Side-chain changes in a nanobody modelled against a Bacillota Hsp70 family protein

Target sequence: IIEIGDGVIEVLSTAGDNRLGGDDFDQKITAYMLADFKAKEGVDLSTDKMALQRLKEAAEKAKKELSSATTTHINLPFITATAEGPKHIDMNLTRAKF

Starting nanobody (VHH) sequence: QVQLVESGGGSVQAGGSLRLSCAASGNISSINWMGWFRQAPGKEREGVAALYTRDGSTYYADSVKGRFTVSLDNAKNTVYLQMNSLKPEDTALYYCAAAKDMGGPLALYPEAYEYWGQGTQVTVSA

Co-folded model of the target and the binder:
Amino acid sequence: IIEIGDGVIEVLSTAGDNRLGGDDFDQKITAYMLADFKAKEGVDLSTDKMALQRLKEAAEKAKKELSSATTTHINLPFITATAEGPKHIDMNLTRAKF
Amino acid sequence: QVQLVESGGGSVQAGGSLRLSCAASGNISSINWMGWFRQAPGKEREGVAALYTRDGSTYYADSVKGRFTVSLDNAKNTVYLQMNSLKPEDTALYYCAAAKDMGGPLALYPEAYEYWGQGTQVTVSA
């Protein structure tokens, strides 16, 4: 858990880390996005099945892109609402974060 | 490139029923949300009912719960709004709308919808 939120994967990044892929990596990306959004907006998106499904799909796309690139961009407009109005996700992820 | 065409509006006495239809065409394969909105003269457009097409989940404004039912016919790419026990305050121009995706709390927010029909008038007399 901590490793997702802290860029931990610097991982060893180094060289031999070719384990990007698989369901576990999707879950790590999803968990990162959930934690980041909760920290920034105070909302737990996992309680909204439509938002959660959108995050899971974005994570799978990000996993695929990060298998061949060092960074990917995630843009999910209208992911939820708060008392302040509609909220969105717009972020970059890097391979080293995982 | 999604087109939405509403039909089924008309005049009815209070207590009556109407069913609105919205036929969708074009690049609809990526559409996950269909909704109904309404606007009375001098008022803001407000959400009435919406449906998440992946699993059929529905959302309703408090003012219409128990009276209106939204449904989808996938074979015809048509969403319906069954309106029962109509009241004069339901009088409005009713719009069908569609969106690719959004979170559930935004189901009845007009800003989240990308495609709109031209509207069909519903008039409920006392």

The target may be a single domain of the full protein, and both chains are numbered sequentially, without an antibody numbering scheme. The site comprises a helical stretch bearing target Lys49, Met50, Arg54 and Glu57, the loop residues Asp48, Pro77 and Phe78, and the strand residues Ile79, Thr80, Ala81 and Pro86. The nanobody's CDR1 and CDR2 loops face the helix, while CDR3 reaches from the helix across the loops and strands.

All structures here come from a model, and their effects on binding are predicted, not measured. Each variant is built on and compared with the template, the best design up to that point, which at first is the starting nanobody. Changes are always made in the binder.

Variant 1. Changing aspartate 101 to leucine, glycine 103 to alanine and alanine 112 to proline, all in CDR3, is predicted to weaken binding greatly. In the template, binder Asp101 lies against target Arg54, Gly103 forms a backbone-to-backbone hydrogen bond with target Phe78, and Ala112 touches the same phenylalanine. The variant cannot be placed reliably on the target. Losing a glycine and gaining a proline both restrict the backbone and may distort the loop, but the three effects cannot be separated.

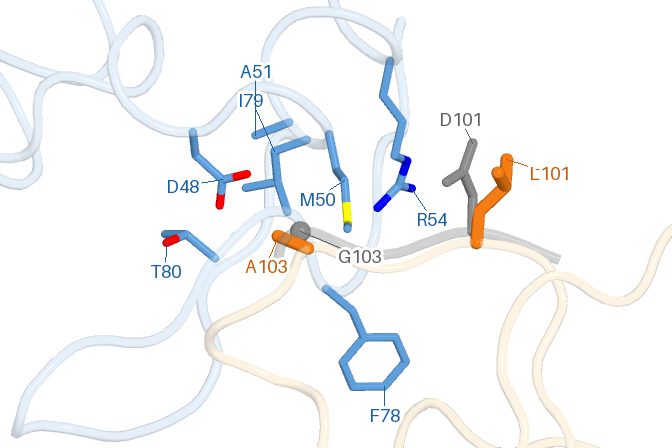
Glycine 103 to alanine and aspartate 101 to leucine near target Arg54 and Phe78, with old side chains gray, new ones orange and target residues blue. Dashes in these pictures mark polar contacts in a single prediction; the description keeps to bonds found in a majority of the models.

Variant 2. With tryptophan 33 to serine in CDR1 and proline 105 to tryptophan in CDR3, the binder is predicted to fall far short of the template. Binder Trp33 normally rests against target Met50, while Pro105 only grazes target Asp48, Thr80 and Ala81. The model finds no convincing arrangement for the new complex. Serine gives up a broad nonpolar surface and tryptophan may crowd position 105, so either could be responsible.

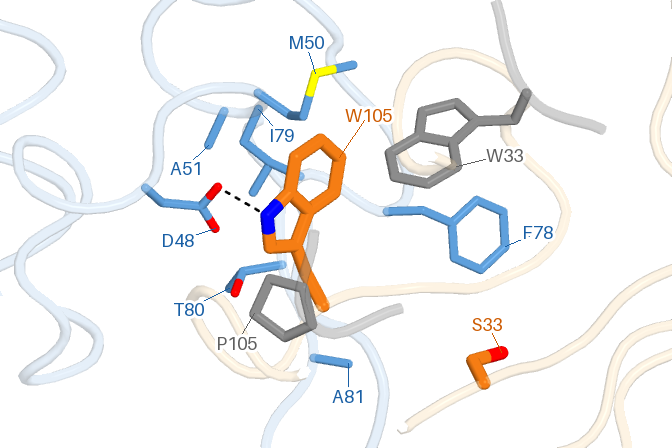
Proline 105 to tryptophan and tryptophan 33 to serine, with target Asp48, Met50, Thr80 and Ala81.

Variant 3. Modelling suggests that, on changing tyrosine 52 to phenylalanine in CDR2 and leucine 106 to arginine in CDR3, the binder loses much of its affinity. Binder Tyr52 contacts target Met50, and Leu106 lies on a largely nonpolar patch of target Phe78, Thr80, Ala81 and Pro86. The variant's position is uncertain. A charged arginine seems ill suited to that patch, although the missing tyrosine hydroxyl may also matter.

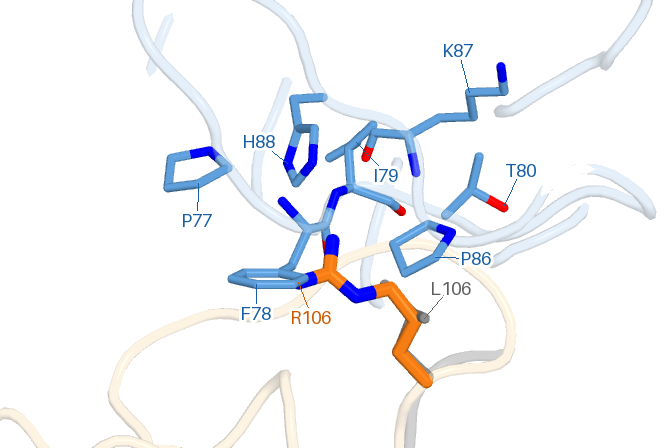
Leucine 106 to arginine, overlaid on the template's pose, with target Phe78, Thr80 and Pro86.

Variant 4. The variant with arginine 54 to isoleucine in CDR2 and proline 105 to aspartate is predicted to bind less strongly. Binder Arg54 forms a salt bridge with target Glu57, which isoleucine cannot do, and an aspartate at 105 would bring negative charge near target Asp48. Both are plausible costs, though the modelled complex is too uncertain to show either.

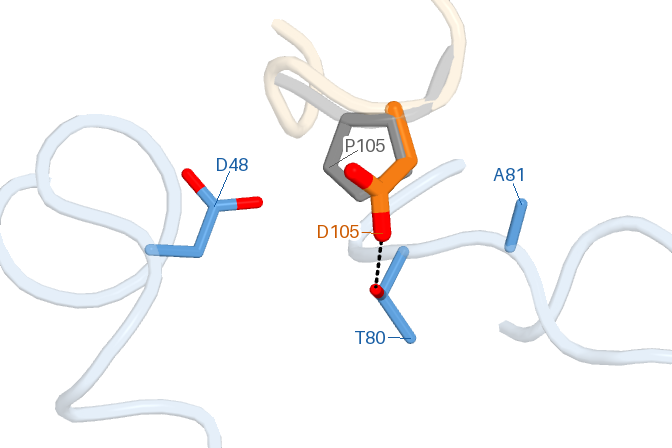
Proline 105 to aspartate, with target Asp48, Thr80 and Ala81.

Variant 5. With tyrosine 109 to proline in CDR3, the binder is expected to underperform the template by a wide margin. The tyrosine ring lies against target Pro86, and no dependable binding geometry emerges without it. Proline, however, also removes a backbone NH and constrains the chain, so the result need not mean that the ring itself is important.

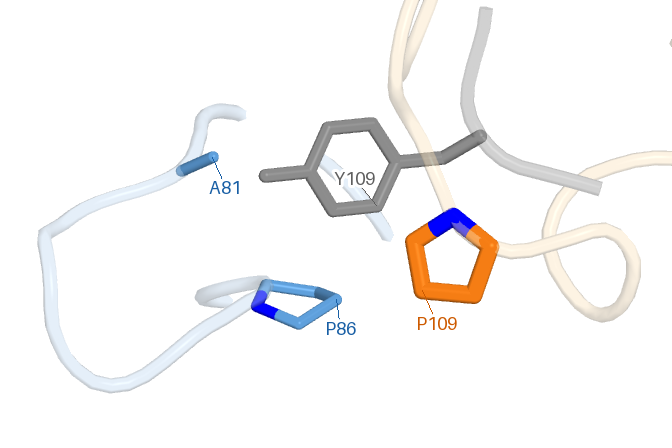
Tyrosine 109 to proline, superposed on the template's pose, with target Ala81 and Pro86.

Variant 6. On changing tyrosine 52 to asparagine and leucine 106 to isoleucine, the binder loses modelled affinity. Its placement is unreliable, so the new contacts are unknown. Asparagine removes an aromatic ring from beside target Met50, whereas isoleucine keeps a nonpolar side chain for the patch around target Phe78. The first is the larger chemical change, but the pair is tested only together.

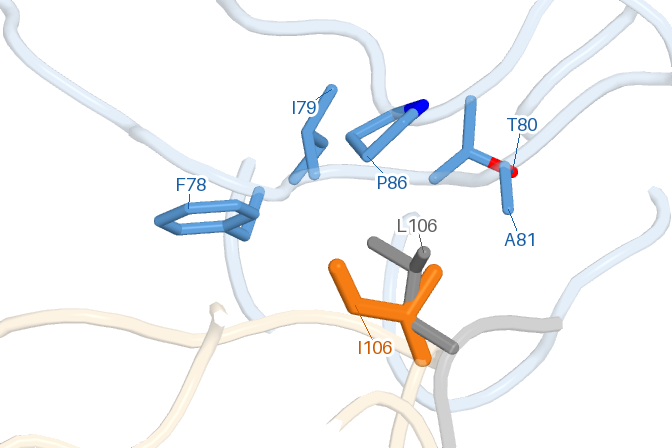
Leucine 106 to isoleucine, with target Phe78, Thr80, Ala81 and Pro86.

Variant 7. The aspartate 55 to asparagine variant, altered in CDR2, is expected to bind more weakly. Binder Asp55 forms a salt bridge with target Lys49, and the model cannot settle on a position for the variant. Because asparagine is almost the same size but neutral, the negative charge is the likely source of the difference.

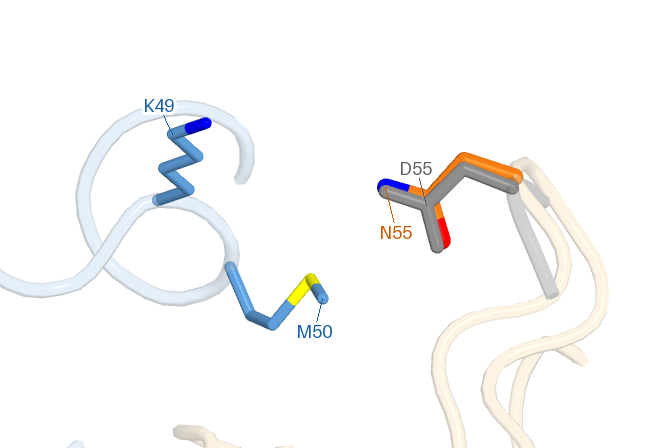
Aspartate 55 to asparagine, with target Lys49 and Met50.

Variant 8. With aspartate 101 to glycine and tyrosine 109 to serine, the binder is predicted to outperform the template. Gly101 only brushes target Arg54 and Pro77, and Ser109 has no persistent contact with the target, while binder Arg54 gains one with target Gln53. Removing Asp101 may relieve repulsion from nearby target Glu57, but neither change is isolated. The Tyr109 ring is evidently dispensable here, which suggests that variant 5 suffers from proline's backbone constraint. This variant becomes the template.

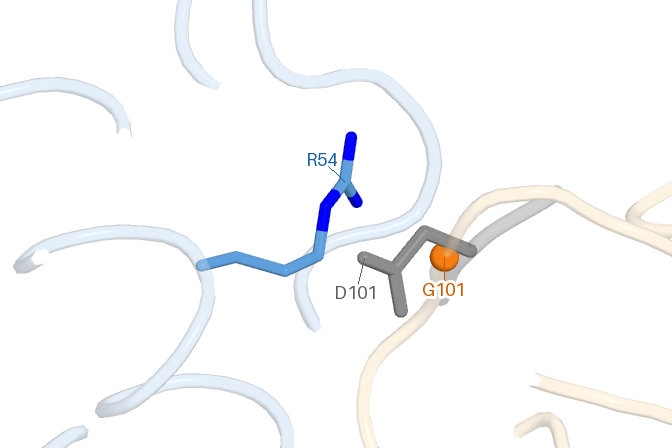
Aspartate 101 to glycine, with target Arg54.

Variant 9. Modelling suggests that, on returning glycine 101 to aspartate and changing proline 105 to alanine and leucine 106 to isoleucine, the binder gains affinity. Asp101 again lies against target Arg54, and Ile106 covers the same patch as leucine. Ala105 makes a backbone hydrogen bond to target Asp48, plausibly through the NH that proline lacks. Meanwhile, binder Arg54 leaves target Gln53, Tyr59 loosens from target Met50, and Gly103 loses a backbone hydrogen bond with target Ile79.

The bond to Asp48 is an attractive explanation, though the gain belongs to the changes jointly. The result also shows that Asp101 and Ile106 are compatible with improvement. The new template differs from the start by Ala105, Ile106 and Ser109.

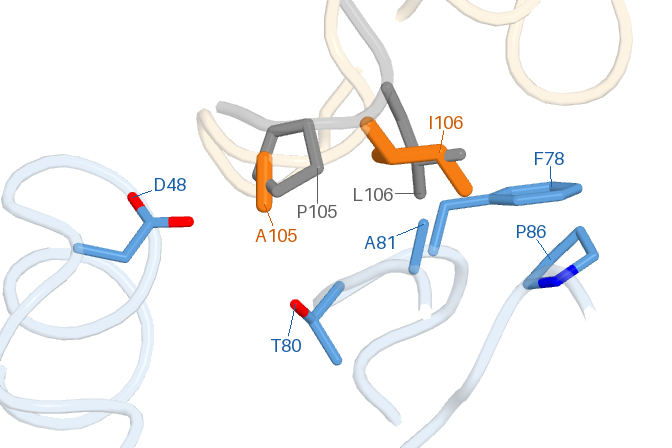
Leucine 106 to isoleucine and proline 105 to alanine, with target Asp48, Phe78, Thr80, Ala81 and Pro86.

Variant 10. The alanine 112 to threonine variant is predicted to bind far less strongly. Threonine still touches target Phe78, but over in CDR2 the hydrogen bond from binder Ser57 to target Lys49 disappears. The branched side chain may shift how the nanobody sits, although the contacts alone hardly account for so large a drop.

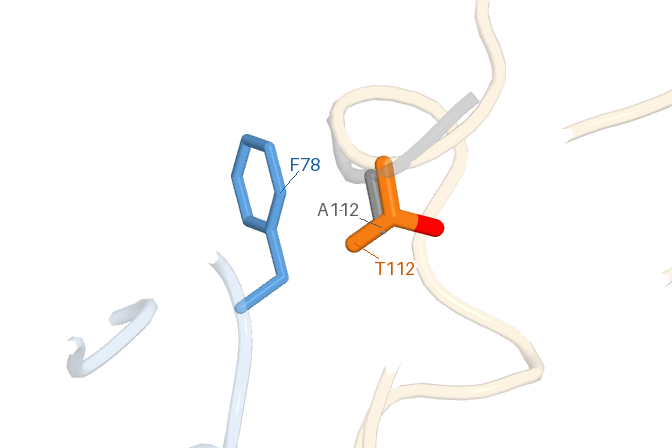
Alanine 112 to threonine, with target Phe78.

Variant 11. With tryptophan 33 to tyrosine, the computed result is much poorer than the template's. Tryptophan lies firmly against target Met50, whereas tyrosine scarcely reaches it. Methionine's flexible, sulfur-containing side chain pairs well with aromatic faces, and this position appears to need the breadth of the fused indole rings.

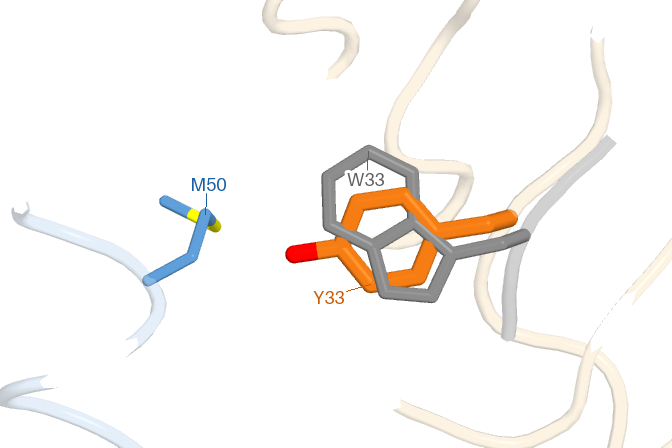
Tryptophan 33 to tyrosine, with target Met50.

Variant 12. On changing tryptophan 33 to phenylalanine, glycine 104 to phenylalanine and isoleucine 106 to tryptophan, the binder loses a great deal of predicted affinity. No trustworthy complex is obtained. The changes shrink the ring beside target Met50, add bulk where the CDR3 backbone bonds to target Asp48, and enlarge the residue on the patch around target Phe78. Any of these could contribute.

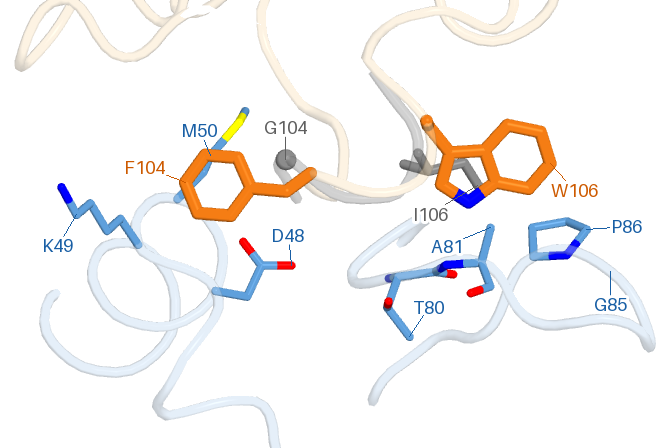
Isoleucine 106 to tryptophan and glycine 104 to phenylalanine, with target Asp48, Met50, Thr80, Ala81 and Pro86.

Variant 13. The tyrosine 59 to phenylalanine variant, altered in CDR2, is predicted to bind more strongly. The template's tyrosine makes only glancing contact with target Met50, but phenylalanine settles against it, joining binder Trp33 and Tyr52. Without the polar hydroxyl, the ring may approach the methionine more easily. Phe59 is kept in the template.

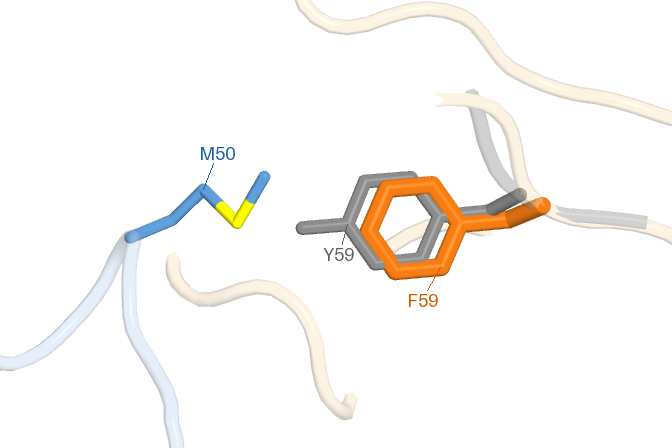
Tyrosine 59 to phenylalanine, with target Met50.

Variant 14. With aspartate 55 to valine and glycine 104 to histidine, the binder is predicted to do far worse than the template. Valine cannot form the salt bridge with target Lys49, and histidine adds a ring where the backbone meets target Asp48. The variant's orientation is unresolved. The lost charge echoes variant 7, but its share of the effect is unknown.

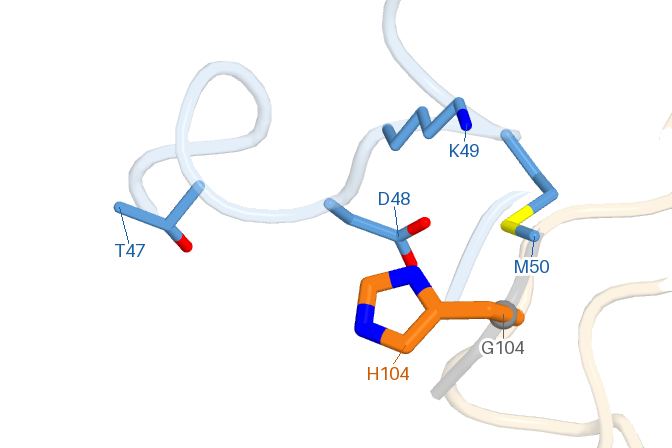
Glycine 104 to histidine, overlaid on the template's pose, with target Asp48, Lys49 and Met50.

Variant 15. Modelling suggests that changing glutamate 111 to tryptophan in CDR3 sharply reduces affinity. Tryptophan keeps glutamate's contacts with target Phe78 and Pro86 and also reaches target Ala81. However, binder Met102 loses contact with target Phe78, and Ile106 with target Pro86. The large ring seems to displace neighbours that already serve this surface.

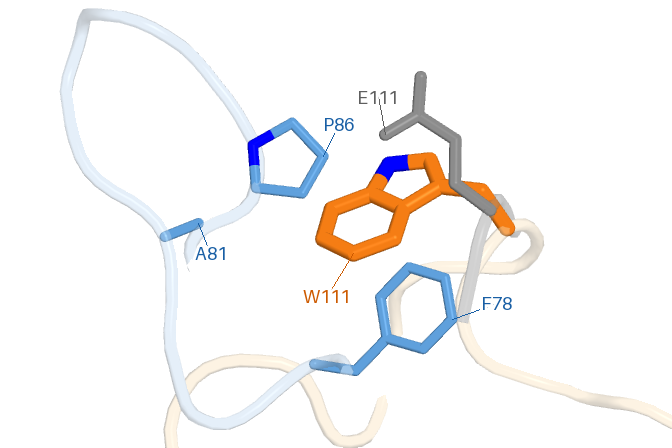
Glutamate 111 to tryptophan, with target Phe78, Ala81 and Pro86.

Variant 16. The aspartate 55 to proline variant is expected to bind much more weakly. The salt bridge with target Lys49 is gone, and proline makes no lasting contact in its place. Every replacement tried here removes the charge and fares worse. Proline may additionally strain CDR2, which would explain a steeper loss than with asparagine.

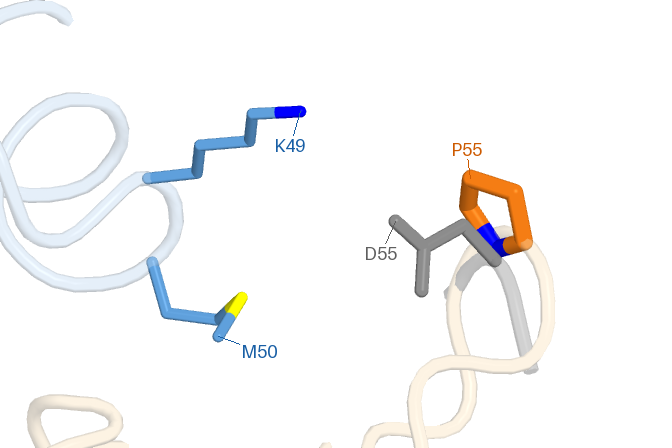
Aspartate 55 to proline, with target Lys49 and Met50.

Variant 17. With glycine 104 to serine, the binder is expected to underperform the template. Serine retains the backbone hydrogen bond to target Asp48, adds a side-chain hydrogen bond to it and touches target Met50, so the contacts do not explain the loss. The loop may need a backbone conformation that favours glycine, which would also fit the phenylalanine and histidine variants.

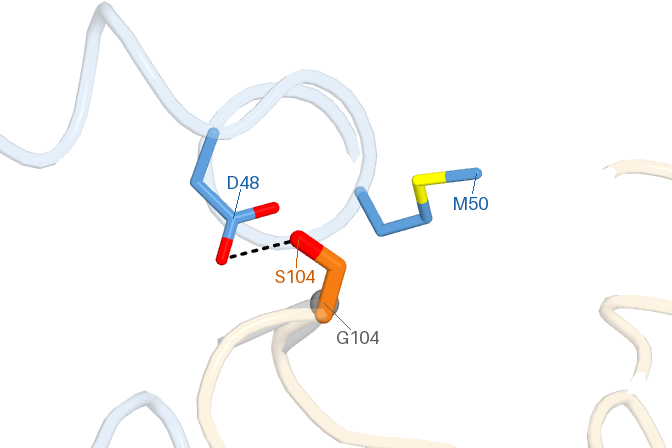
Glycine 104 to serine, with target Asp48 and Met50.

The best design overall is variant 13. It carries tyrosine 59 to phenylalanine, proline 105 to alanine, leucine 106 to isoleucine and tyrosine 109 to serine. Its interface is modelled with confidence, and it is predicted to bind far better than the starting nanobody.

Final sequence: QVQLVESGGGSVQAGGSLRLSCAASGNISSINWMGWFRQAPGKEREGVAALYTRDGSTFYADSVKGRFTVSLDNAKNTVYLQMNSLKPEDTALYYCAAAKDMGGAIALSPEAYEYWGQGTQVTVSA

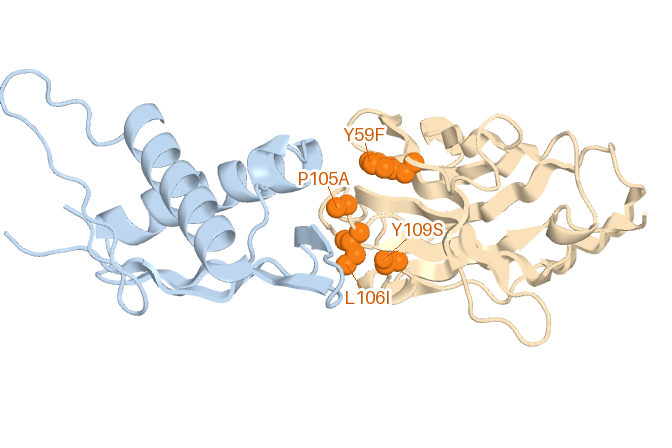
The whole final complex, with the target pale blue, the binder pale orange and side chains that differ from the start as orange spheres.

Against this target, the predictions favour an aromatic cluster around target Met50, with tryptophan at binder position 33, phenylalanine at 59 and the original tyrosine at 52. Complementary charges flank it. Binder Asp55 pairs with target Lys49 and has the clearest support, while binder Arg54 pairs with target Glu57. Binder Asp101 forms a salt bridge with target Arg54 in the final model, although it lies near target Glu57 and is absent from one improved variant.

In CDR3, the predictions favour small residues that let the backbone make hydrogen bonds: Gly103 to target Phe78, and Gly104 and Ala105 to target Asp48. A medium-sized aliphatic residue at 106 suits the patch of target Phe78, Thr80, Ala81 and Pro86. Binder Met102, Glu111 and a small Ala112 complete the cover of Phe78, and serine suffices at 109.

The changes to avoid, by these predictions, are a smaller ring at 33, loss of the charge at 55, a side chain at 104, proline at 109 and added bulk at 111 or 112. Additional contacts are not enough in themselves, particularly when they displace existing ones.